A leucine on a helix of the target, a thioesterase from Mycobacteriales, anchors this site, where aromatic and aliphatic side chains of a nanobody gather around it.

Target sequence: MSESSPETPSTTDDGLPDGGFAFDAHVVVRWSDMDAFGHINHARMVTLMEEARIQWLLSAGEEYAPLIKSAMIVHVDIRYQSQLRHDDSPLHVGMWIVGNRSVDFTIGYEIRSAQAAPDSKPACVARTQMAVVDIEAHTLRRLTDHEKVLLRQWSRTR

Starting nanobody: EVQLVESGGGLVKPGGSLRLSCAASGFTFSDYWMAWFRQAPGKEREFVSAITPGGGTRYADSVKGRFTISRDNAKNSLYLQMNSLRAEDTAVYYCAAIRYSSGGHLQMYWGQGTLVTVSS

Predicted complex (target, then binder):
């Protein structure tokens, strides 16, 4: 049964159950993000995801900063399942680490209207592949064992 | 060429107030997330507060309700109003500017910091 209100069950202040997203961002949508049909432009969604990642960076401890600053987007995959509009602001962007390889990691996203129930079908589902780079040398570098531990700490959501 | 210069730190008694300022130059200030971080002696630098280009604000739980971040895009300035200061707020406070470049790299610039000491 849900919590004492008609809202969804919650183990955090955002209403999501334990074992949900590793990070919950709340991203304000601007009128300039709309297309001619009054929906969030599909390309602008990438910029809103970028804002969510910055919110995550700001919440991360100092030991995460070198990894996040070493990351470069090399692939974006977005599935649009329903339309979002200005009235859906601020968007709830649930994020987690899907996994990693030796030189990259993948961030997962579920994007919902501010009014959507936490267990509802997300309006967008996305992935970003983040290559780990040595910025000075402009080359890929391997994740350290410590960085892999940090990524696993944020990979408990599927 | 990018410069962030903090000011307004000092010695204050518990329960007192200070206002920090950060003067920015060398970049388009209005495009950046601006943030305050702090580092106490012997501790890692930690997030304090941030303000988006559009004015949305965020606060660490430890400062929520006591600190207020603001920005003045016309003056290229970031502010932190700190009220009800506690000994635990003693730290060097750093201004930071954050955005993603068009190449997908995170750009983050730091100031030199200003010392805040809260002591009876």
């Amino acid at each position: 049964m849900s919590e004492s209100s008609p809202e969804t069950p919650s183990t955090t202040d955002d209403g999501l159950p334990d074992g949900g997203f590793a990070f919950d961002a709340h991203v304000v949508v601007r009128w300039s993000d709309m297309d001619a049909f009054g929906h969030i432009n599909h390309a602008r969604m990438v910029t809103l995801m970028e804002e969510a990642r910055i919110q995550w960076l700001l919440s991360a401890g100092e030991e995460y900063a070198p990894l996040i600053k070493s990351a470069m987007i090399v692939h974006v995959d977005i599935r649009y399942q329903s339309q979002l509009r200005h009235d859906d602001s601020p968007l709830h962007v649930g994020m987690w680490i899907v996994g990693n390889r030796s030189v990259d990691f993948t961030i997962g996203y579920e994007i919902r209207s501010a009014q959507a129930a936490p267990d509802s079908k997300p309006a967008c589902v996305a992935r970003t592949q983040m290559a780990v780079v040595d910025i000075e040398a402009h080359t890929l570098r391997r994740l350290t064992d410590h960085e892999k531990v940090l990524l696993r700490q944020w990979s408990r959501t599927r | 060429e990018v410069q962030l210069v903090e000011s307004g730190g000092g010695l204050v008694k518990p329960g007192g107030s200070l206002r920090l300022s950060c003067a920015a130059s060398g970049f388009t200030f209005s495009d950046y997330w601006m943030a305050w971080f702090r580092q106490a002696p012997g501790k890692e630098r930690e997030f304090v507060s941030a303000i988006t280009p559009g004015g949305g604000t965020r606060y660490a739980d430890s400062v929520k309700g006591r600190f207020t971040i603001s920005r003045d895009n016309a003056k290229n300035s970031l502010y932190l109003q700190m009220n009800s200061l506690r000994a635990e707020d003693t730290a060097v406070y750093y201004c930071a500017a954050i955005r993603y470049s068009s190449g997908g790299h995170l750009q983050m610039y730091w100031g030199q910091g200003t010392l805040v000491t809260v002591s009876s």

Every structure here is modelled, and every verdict on binding is a prediction drawn from the modelled interface, not a measurement. Numbering is sequential along each chain, not by an antibody scheme, making that leucine L58. Each trial mutates the reference, the best binder so far, and mutations carry forward only where stated.

## Trial 1: L106A

L106A shortens a CDR3 leucine that rests against target L57. Predicted binding is weaker. The variant cannot be placed reliably, but alanine is probably too short to preserve this hydrophobic contact.

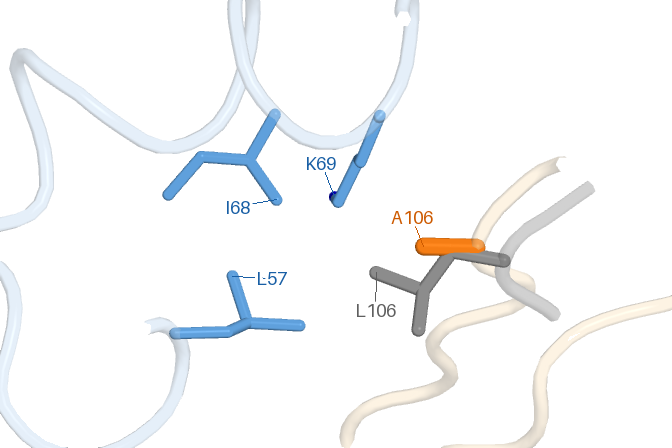
L106A near target L57, I68 and K69, with the old side chain gray, the new one orange and target residues blue. Throughout, dashed lines are the polar contacts of just the one model drawn; the text counts only contacts that most of the models share.

## Trial 2: R58K, Y100F, G104R

R58K replaces a CDR2 arginine hydrogen-bonded to target Q55. In CDR3, Y100F alters a tyrosine that contacts target E50 and I54 and hydrogen-bonds to R53, while G104R enlarges a glycine grazing target A71, M72 and I73. The set is predicted to impair binding. No dependable pose emerges; lost hydrogen bonds are plausible, but no single mutation can be blamed.

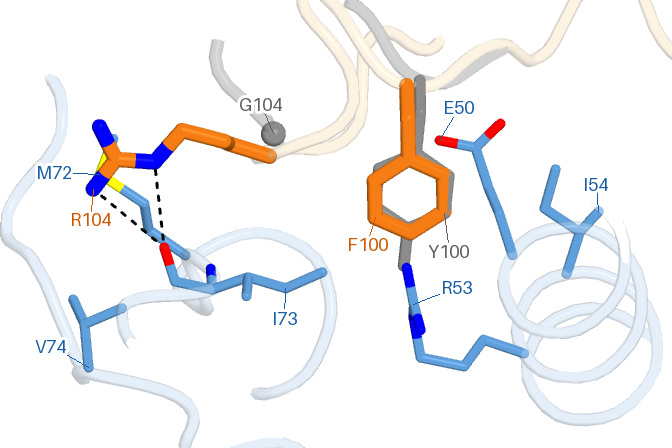
Y100F and G104R beside target E50, R53, I54, M72 and I73.

## Trial 3: H105M

H105M replaces a CDR3 histidine lying against target M72 and I135. It is expected to enhance affinity and joins the reference. Methionine lies along target S70, A71 and M72, where a flexible, nonpolar chain probably fits better than a polar ring.

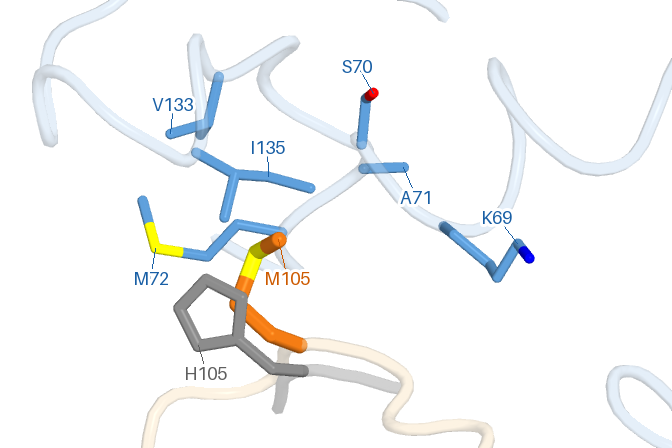
H105M among target S70, A71, M72 and I135.

## Trial 4: W33R, A50R, G104L

W33R removes a CDR1 ring covering target E51, I54, Q55 and L58. A50R enlarges a CDR2 alanine at the edge of target L58, and G104L replaces a glycine sharing a backbone hydrogen bond with target I73. Predicted binding is much weaker, and the pose is uncertain. Burying positive charges beside a leucine may be costly, as may losing glycine's flexibility.

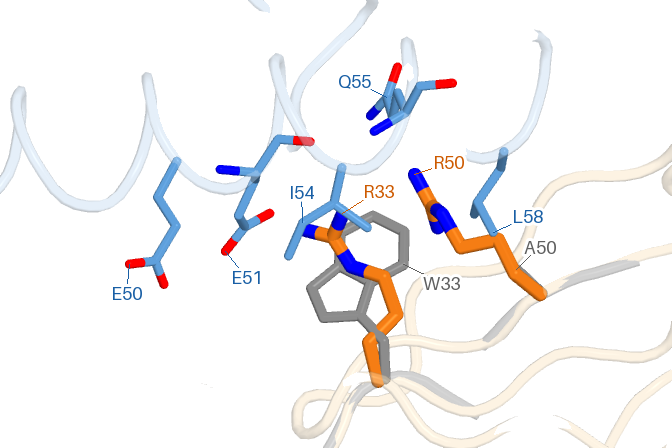
W33R and A50R, laid onto the earlier pose, near target E51, I54, Q55 and L58.

## Trial 5: L106D

L106D introduces an acid where leucine touches target L57 and K69. This is predicted to diminish binding sharply. No reliable pose is available, but the nearby lysine apparently cannot compensate for putting charge into a hydrophobic contact.

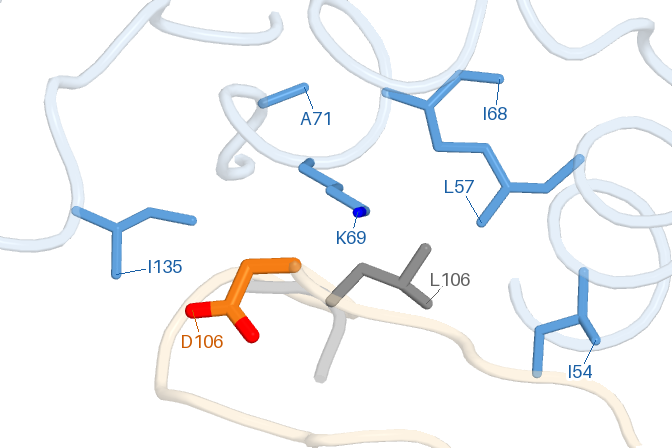
L106D near target L57, I68 and K69.

## Trial 6: G56D

G56D adds a side chain to a CDR2 glycine with no stable target contact. It is predicted to improve binding and is kept. Aspartate meets target V28 and forms a salt bridge with R30, either of which could explain the gain.

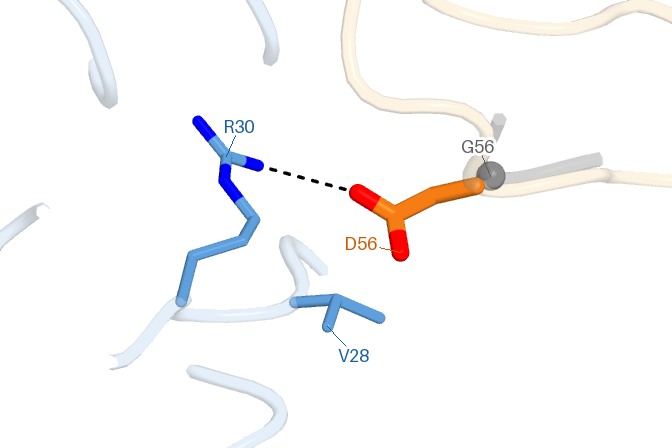
G56D with target V28 and R30.

## Trial 7: D56V

D56V removes the charge from the residue contacting target V28 and R30. Predicted binding is about the same, so the reference keeps aspartate. Valine retains the V28 contact without the salt bridge, suggesting that packing matters more here than charge.

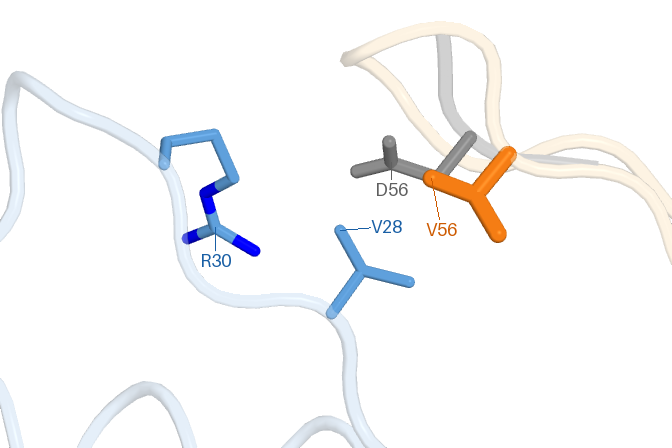
D56V beside target V28 and R30.

## Trial 8: M108E

M108E replaces a CDR3 methionine that has no persistent target contact in the reference. Expected affinity is essentially unchanged. Glutamate forms a salt bridge with target K69, but binder E44 now lies near target E62, and their repulsion may offset the benefit.

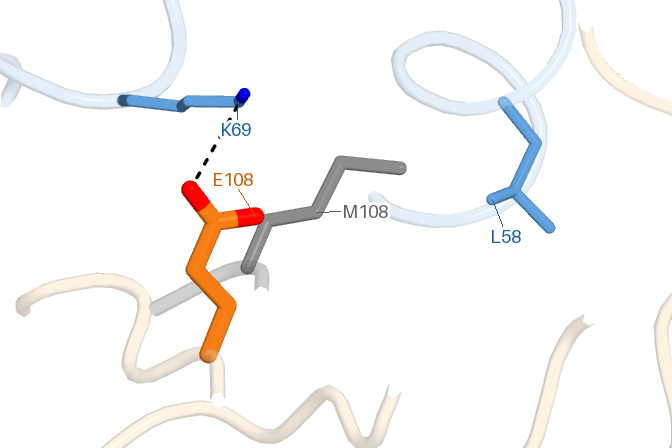
M108E with target L58 and K69.

## Trial 9: W33M, A50F, G103L

W33M replaces the tryptophan now resting on target E51 and I54. A50F adds a ring beside target L58, and G103L enlarges a CDR3 glycine skimming target M72 and I73. Together they are expected to reduce affinity. F50 reaches target Q55 and L58, but M33 keeps only I54, binder R58 loses its packing against Q55, and L103 remains peripheral. The new ring may not repay the packing lost around it.

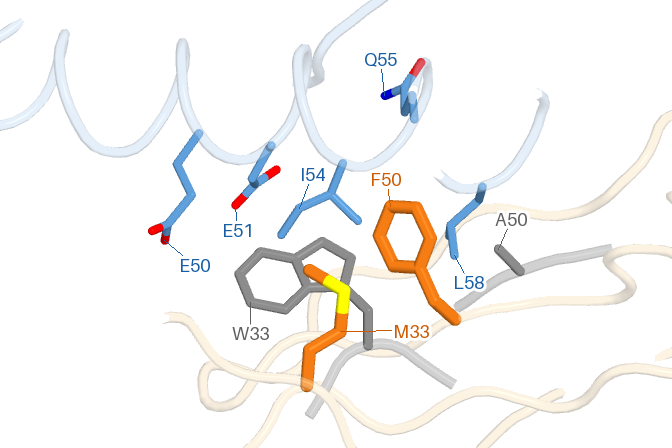
W33M and A50F near target E51, I54, Q55 and L58.

## Trial 10: R58T, G103P, M105H

R58T shortens the arginine lying on target Q55, and G103P stiffens the loop near target M72 and I73. M105H reverts the methionine contacting target S70, A71, M72, V133 and I135. The combination is predicted to weaken binding greatly and yields no trustworthy pose. Trial 3 suggests that the reversion contributes; the other effects are unresolved.

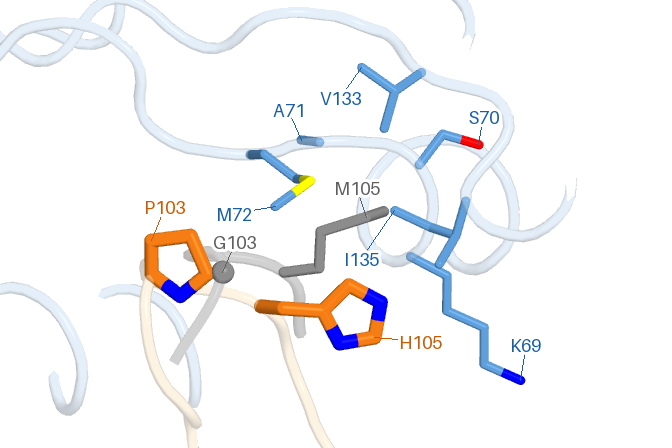
M105H and G103P near target S70, A71, M72, V133 and I135.

## Trial 11: Y32F, T52N, M108D

Y32F in CDR1, T52N in CDR2 and M108D in CDR3 all alter residues without lasting target contacts. Predicted binding is stronger, and all three enter the reference. N52 hydrogen-bonds to target E51, D108 forms a salt bridge with target K69, and F32 stays unengaged, while binder I98 leaves target I54. The polar contacts probably help, although neither is isolated and a similar bridge brings no net gain in trial 8.

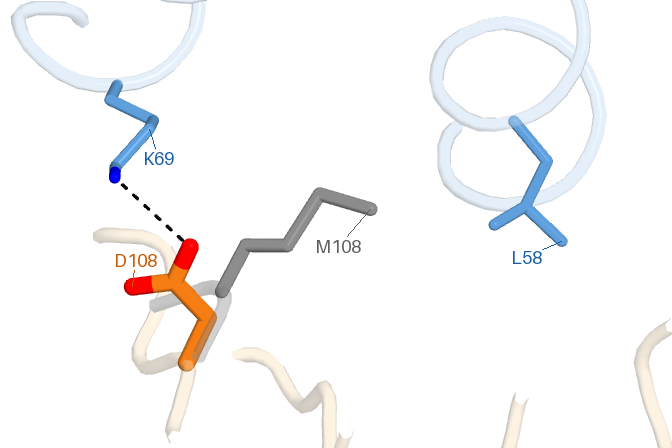
M108D with target L58 and K69.

## Trial 12: Y100P

Y100P removes a tyrosine that lies against target E50, R53, I54 and I73 and hydrogen-bonds to R53. The mutation is predicted to impair binding. Proline keeps only E50 and I54, and the backbone bond to target I73 moves from binder G104 to G103. New packing by binder I98 and L106 apparently cannot replace the tyrosine's contacts.

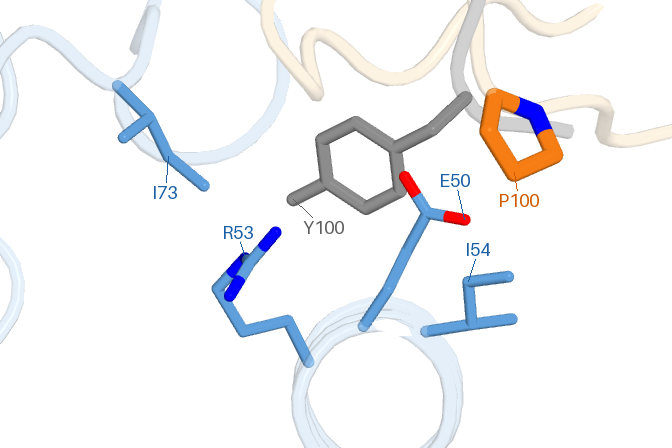
Y100P among target E50, R53, I54 and I73.

## Trial 13: D56G, R58N, Y100F

D56G removes the side chain touching target V28. R58N shortens an arginine hydrogen-bonded to target Q55 and the H26 backbone, and Y100F deletes the hydroxyl from the tyrosine bonded to target R53. Expected affinity falls steeply. G56 disengages, N58 touches Q55 without hydrogen bonds, and F100 keeps only target E50 and I54. Binder G104 also loses its backbone bond, so the cost probably accumulates across both loops.

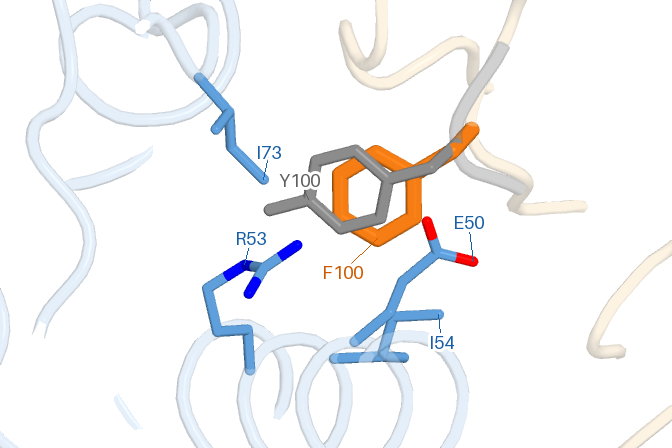
Y100F among target E50, R53, I54 and I73.

## Trial 14: A50L

A50L enlarges the alanine that only brushes target L58. This is predicted to diminish binding severely. The new leucine contacts L58, as does binder I98, but W33 loses that contact and Y100 loses its packing against target R53. The extra bulk seems to displace better-placed neighbours.

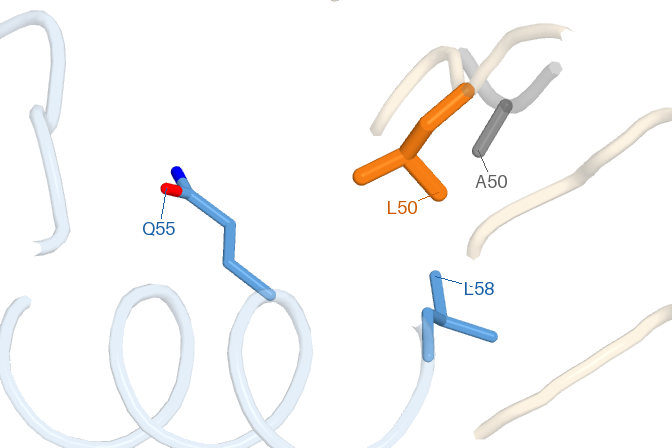
A50L beside target Q55 and L58.

## Trial 15: D56G

D56G alone removes the aspartate resting on target V28. Predicted binding is weaker. That contact disappears, along with the hydrogen bond from binder R58 to the target H26 backbone, suggesting that a side chain here helps seat CDR2.

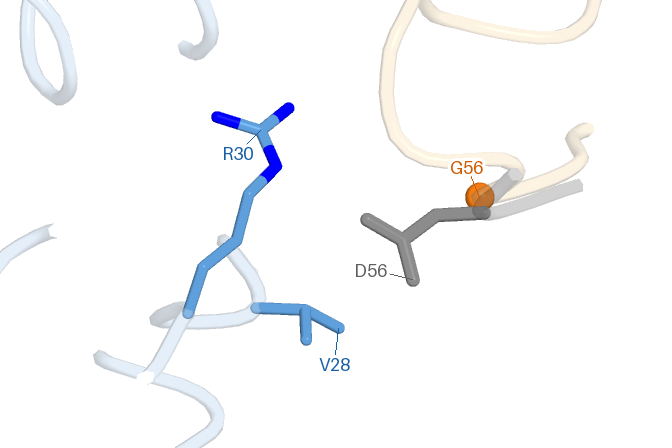
D56G with target V28 and R30.

## Trial 16: P53I

P53I replaces a CDR2 proline that makes no consistent target contact. Predicted binding holds level, and the reference stands. Isoleucine is equally unengaged, which probably explains the tolerance.

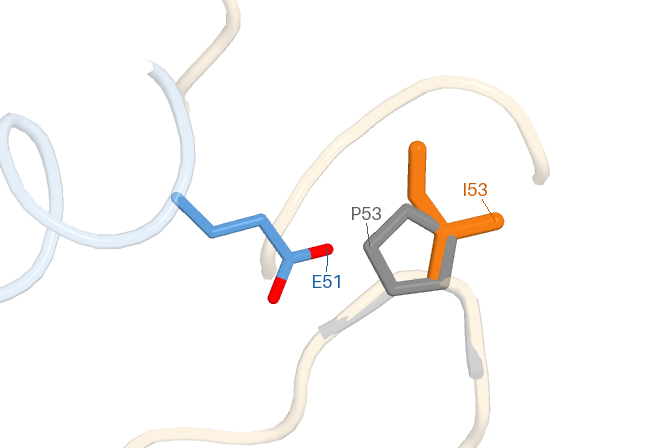
P53I with target E51.

## Trial 17: G103R

G103R puts a long, charged side chain where glycine grazes target M72. No appreciable change in affinity is expected. Arginine also makes only glancing contact, so it may point toward solvent.

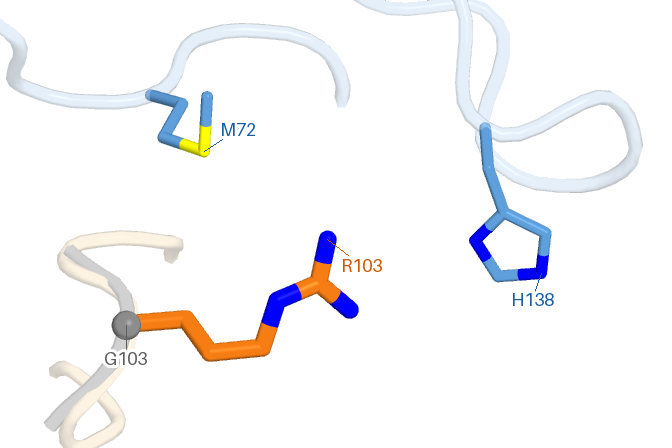
G103R near target M72 and H138.

## Trial 18: I98L, G104R, L106D

In CDR3, I98L reshapes a residue lightly touching target L57 and L58, G104R replaces the glycine bonded to the target I73 backbone, and L106D removes the leucine on target L57 and I68. Predicted binding is far weaker. The pose shifts: R104 meets target M72 and I135 without the backbone bond, D106 disengages, L98 stays marginal, and Y100 trades target R53 for L57. Given trial 5, L106D is a likely contributor.

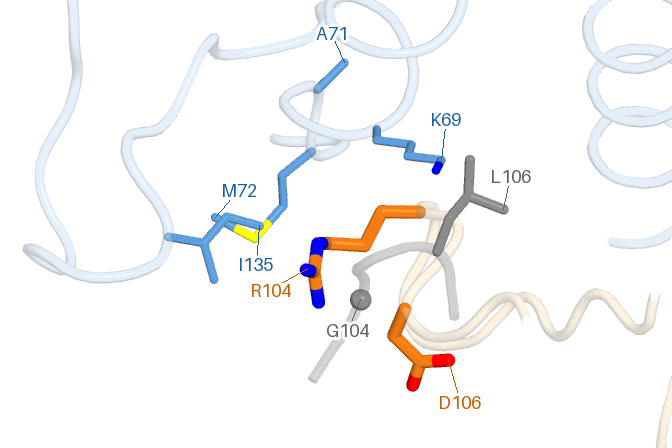
G104R and L106D, with the old binder laid onto the new pose, near target K69, A71, M72 and I135.

## The resulting design

The best design is the reference from trial 11: EVQLVESGGGLVKPGGSLRLSCAASGFTFSDFWMAWFRQAPGKEREFVSAINPGGDTRYADSVKGRFTISRDNAKNSLYLQMNSLRAEDTAVYYCAAIRYSSGGMLQDYWGQGTLVTVSS

It carries Y32F, T52N, G56D, H105M and M108D. Its interface is confidently modelled, and its predicted binding is far stronger than that of the starting nanobody.

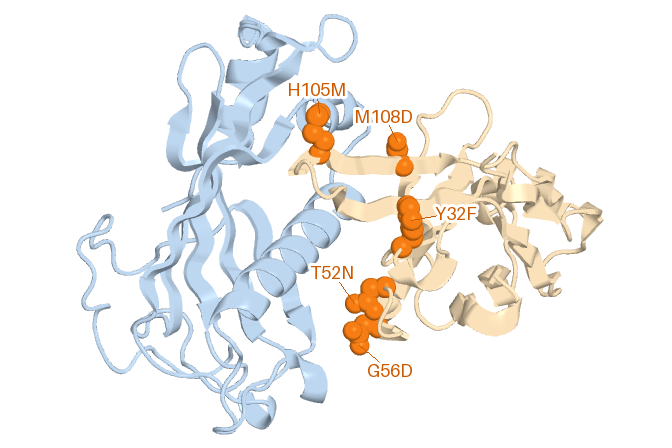
The final complex, with the target pale blue, the binder pale orange and side chains that differ from the start as orange spheres.

## What the target wants

The predictions favor aromatic cover for target L58 from binder W33, F37 and F47, with a small residue at position 50. In CDR3, they favor tyrosine at 100 to engage target R53, methionine at 105 along target S70 to M72, and leucine at 106 against target L57 and I68. Glycine at 104 pairs with the target I73 backbone, although it is never mutated alone.

Around this core, the favored binder has a side chain at 56 that reaches target V28, with aspartate or valine serving. It also pairs binder R58, N52, D108 and R45 with target Q55, E51, K69 and E62 respectively, though their individual value is unresolved. Binder positions 53 and 103 tolerate isoleucine and arginine respectively, without benefit. The predictions argue against bulk at 50, glycine at 56, proline at 100, and alanine or especially aspartate at 106.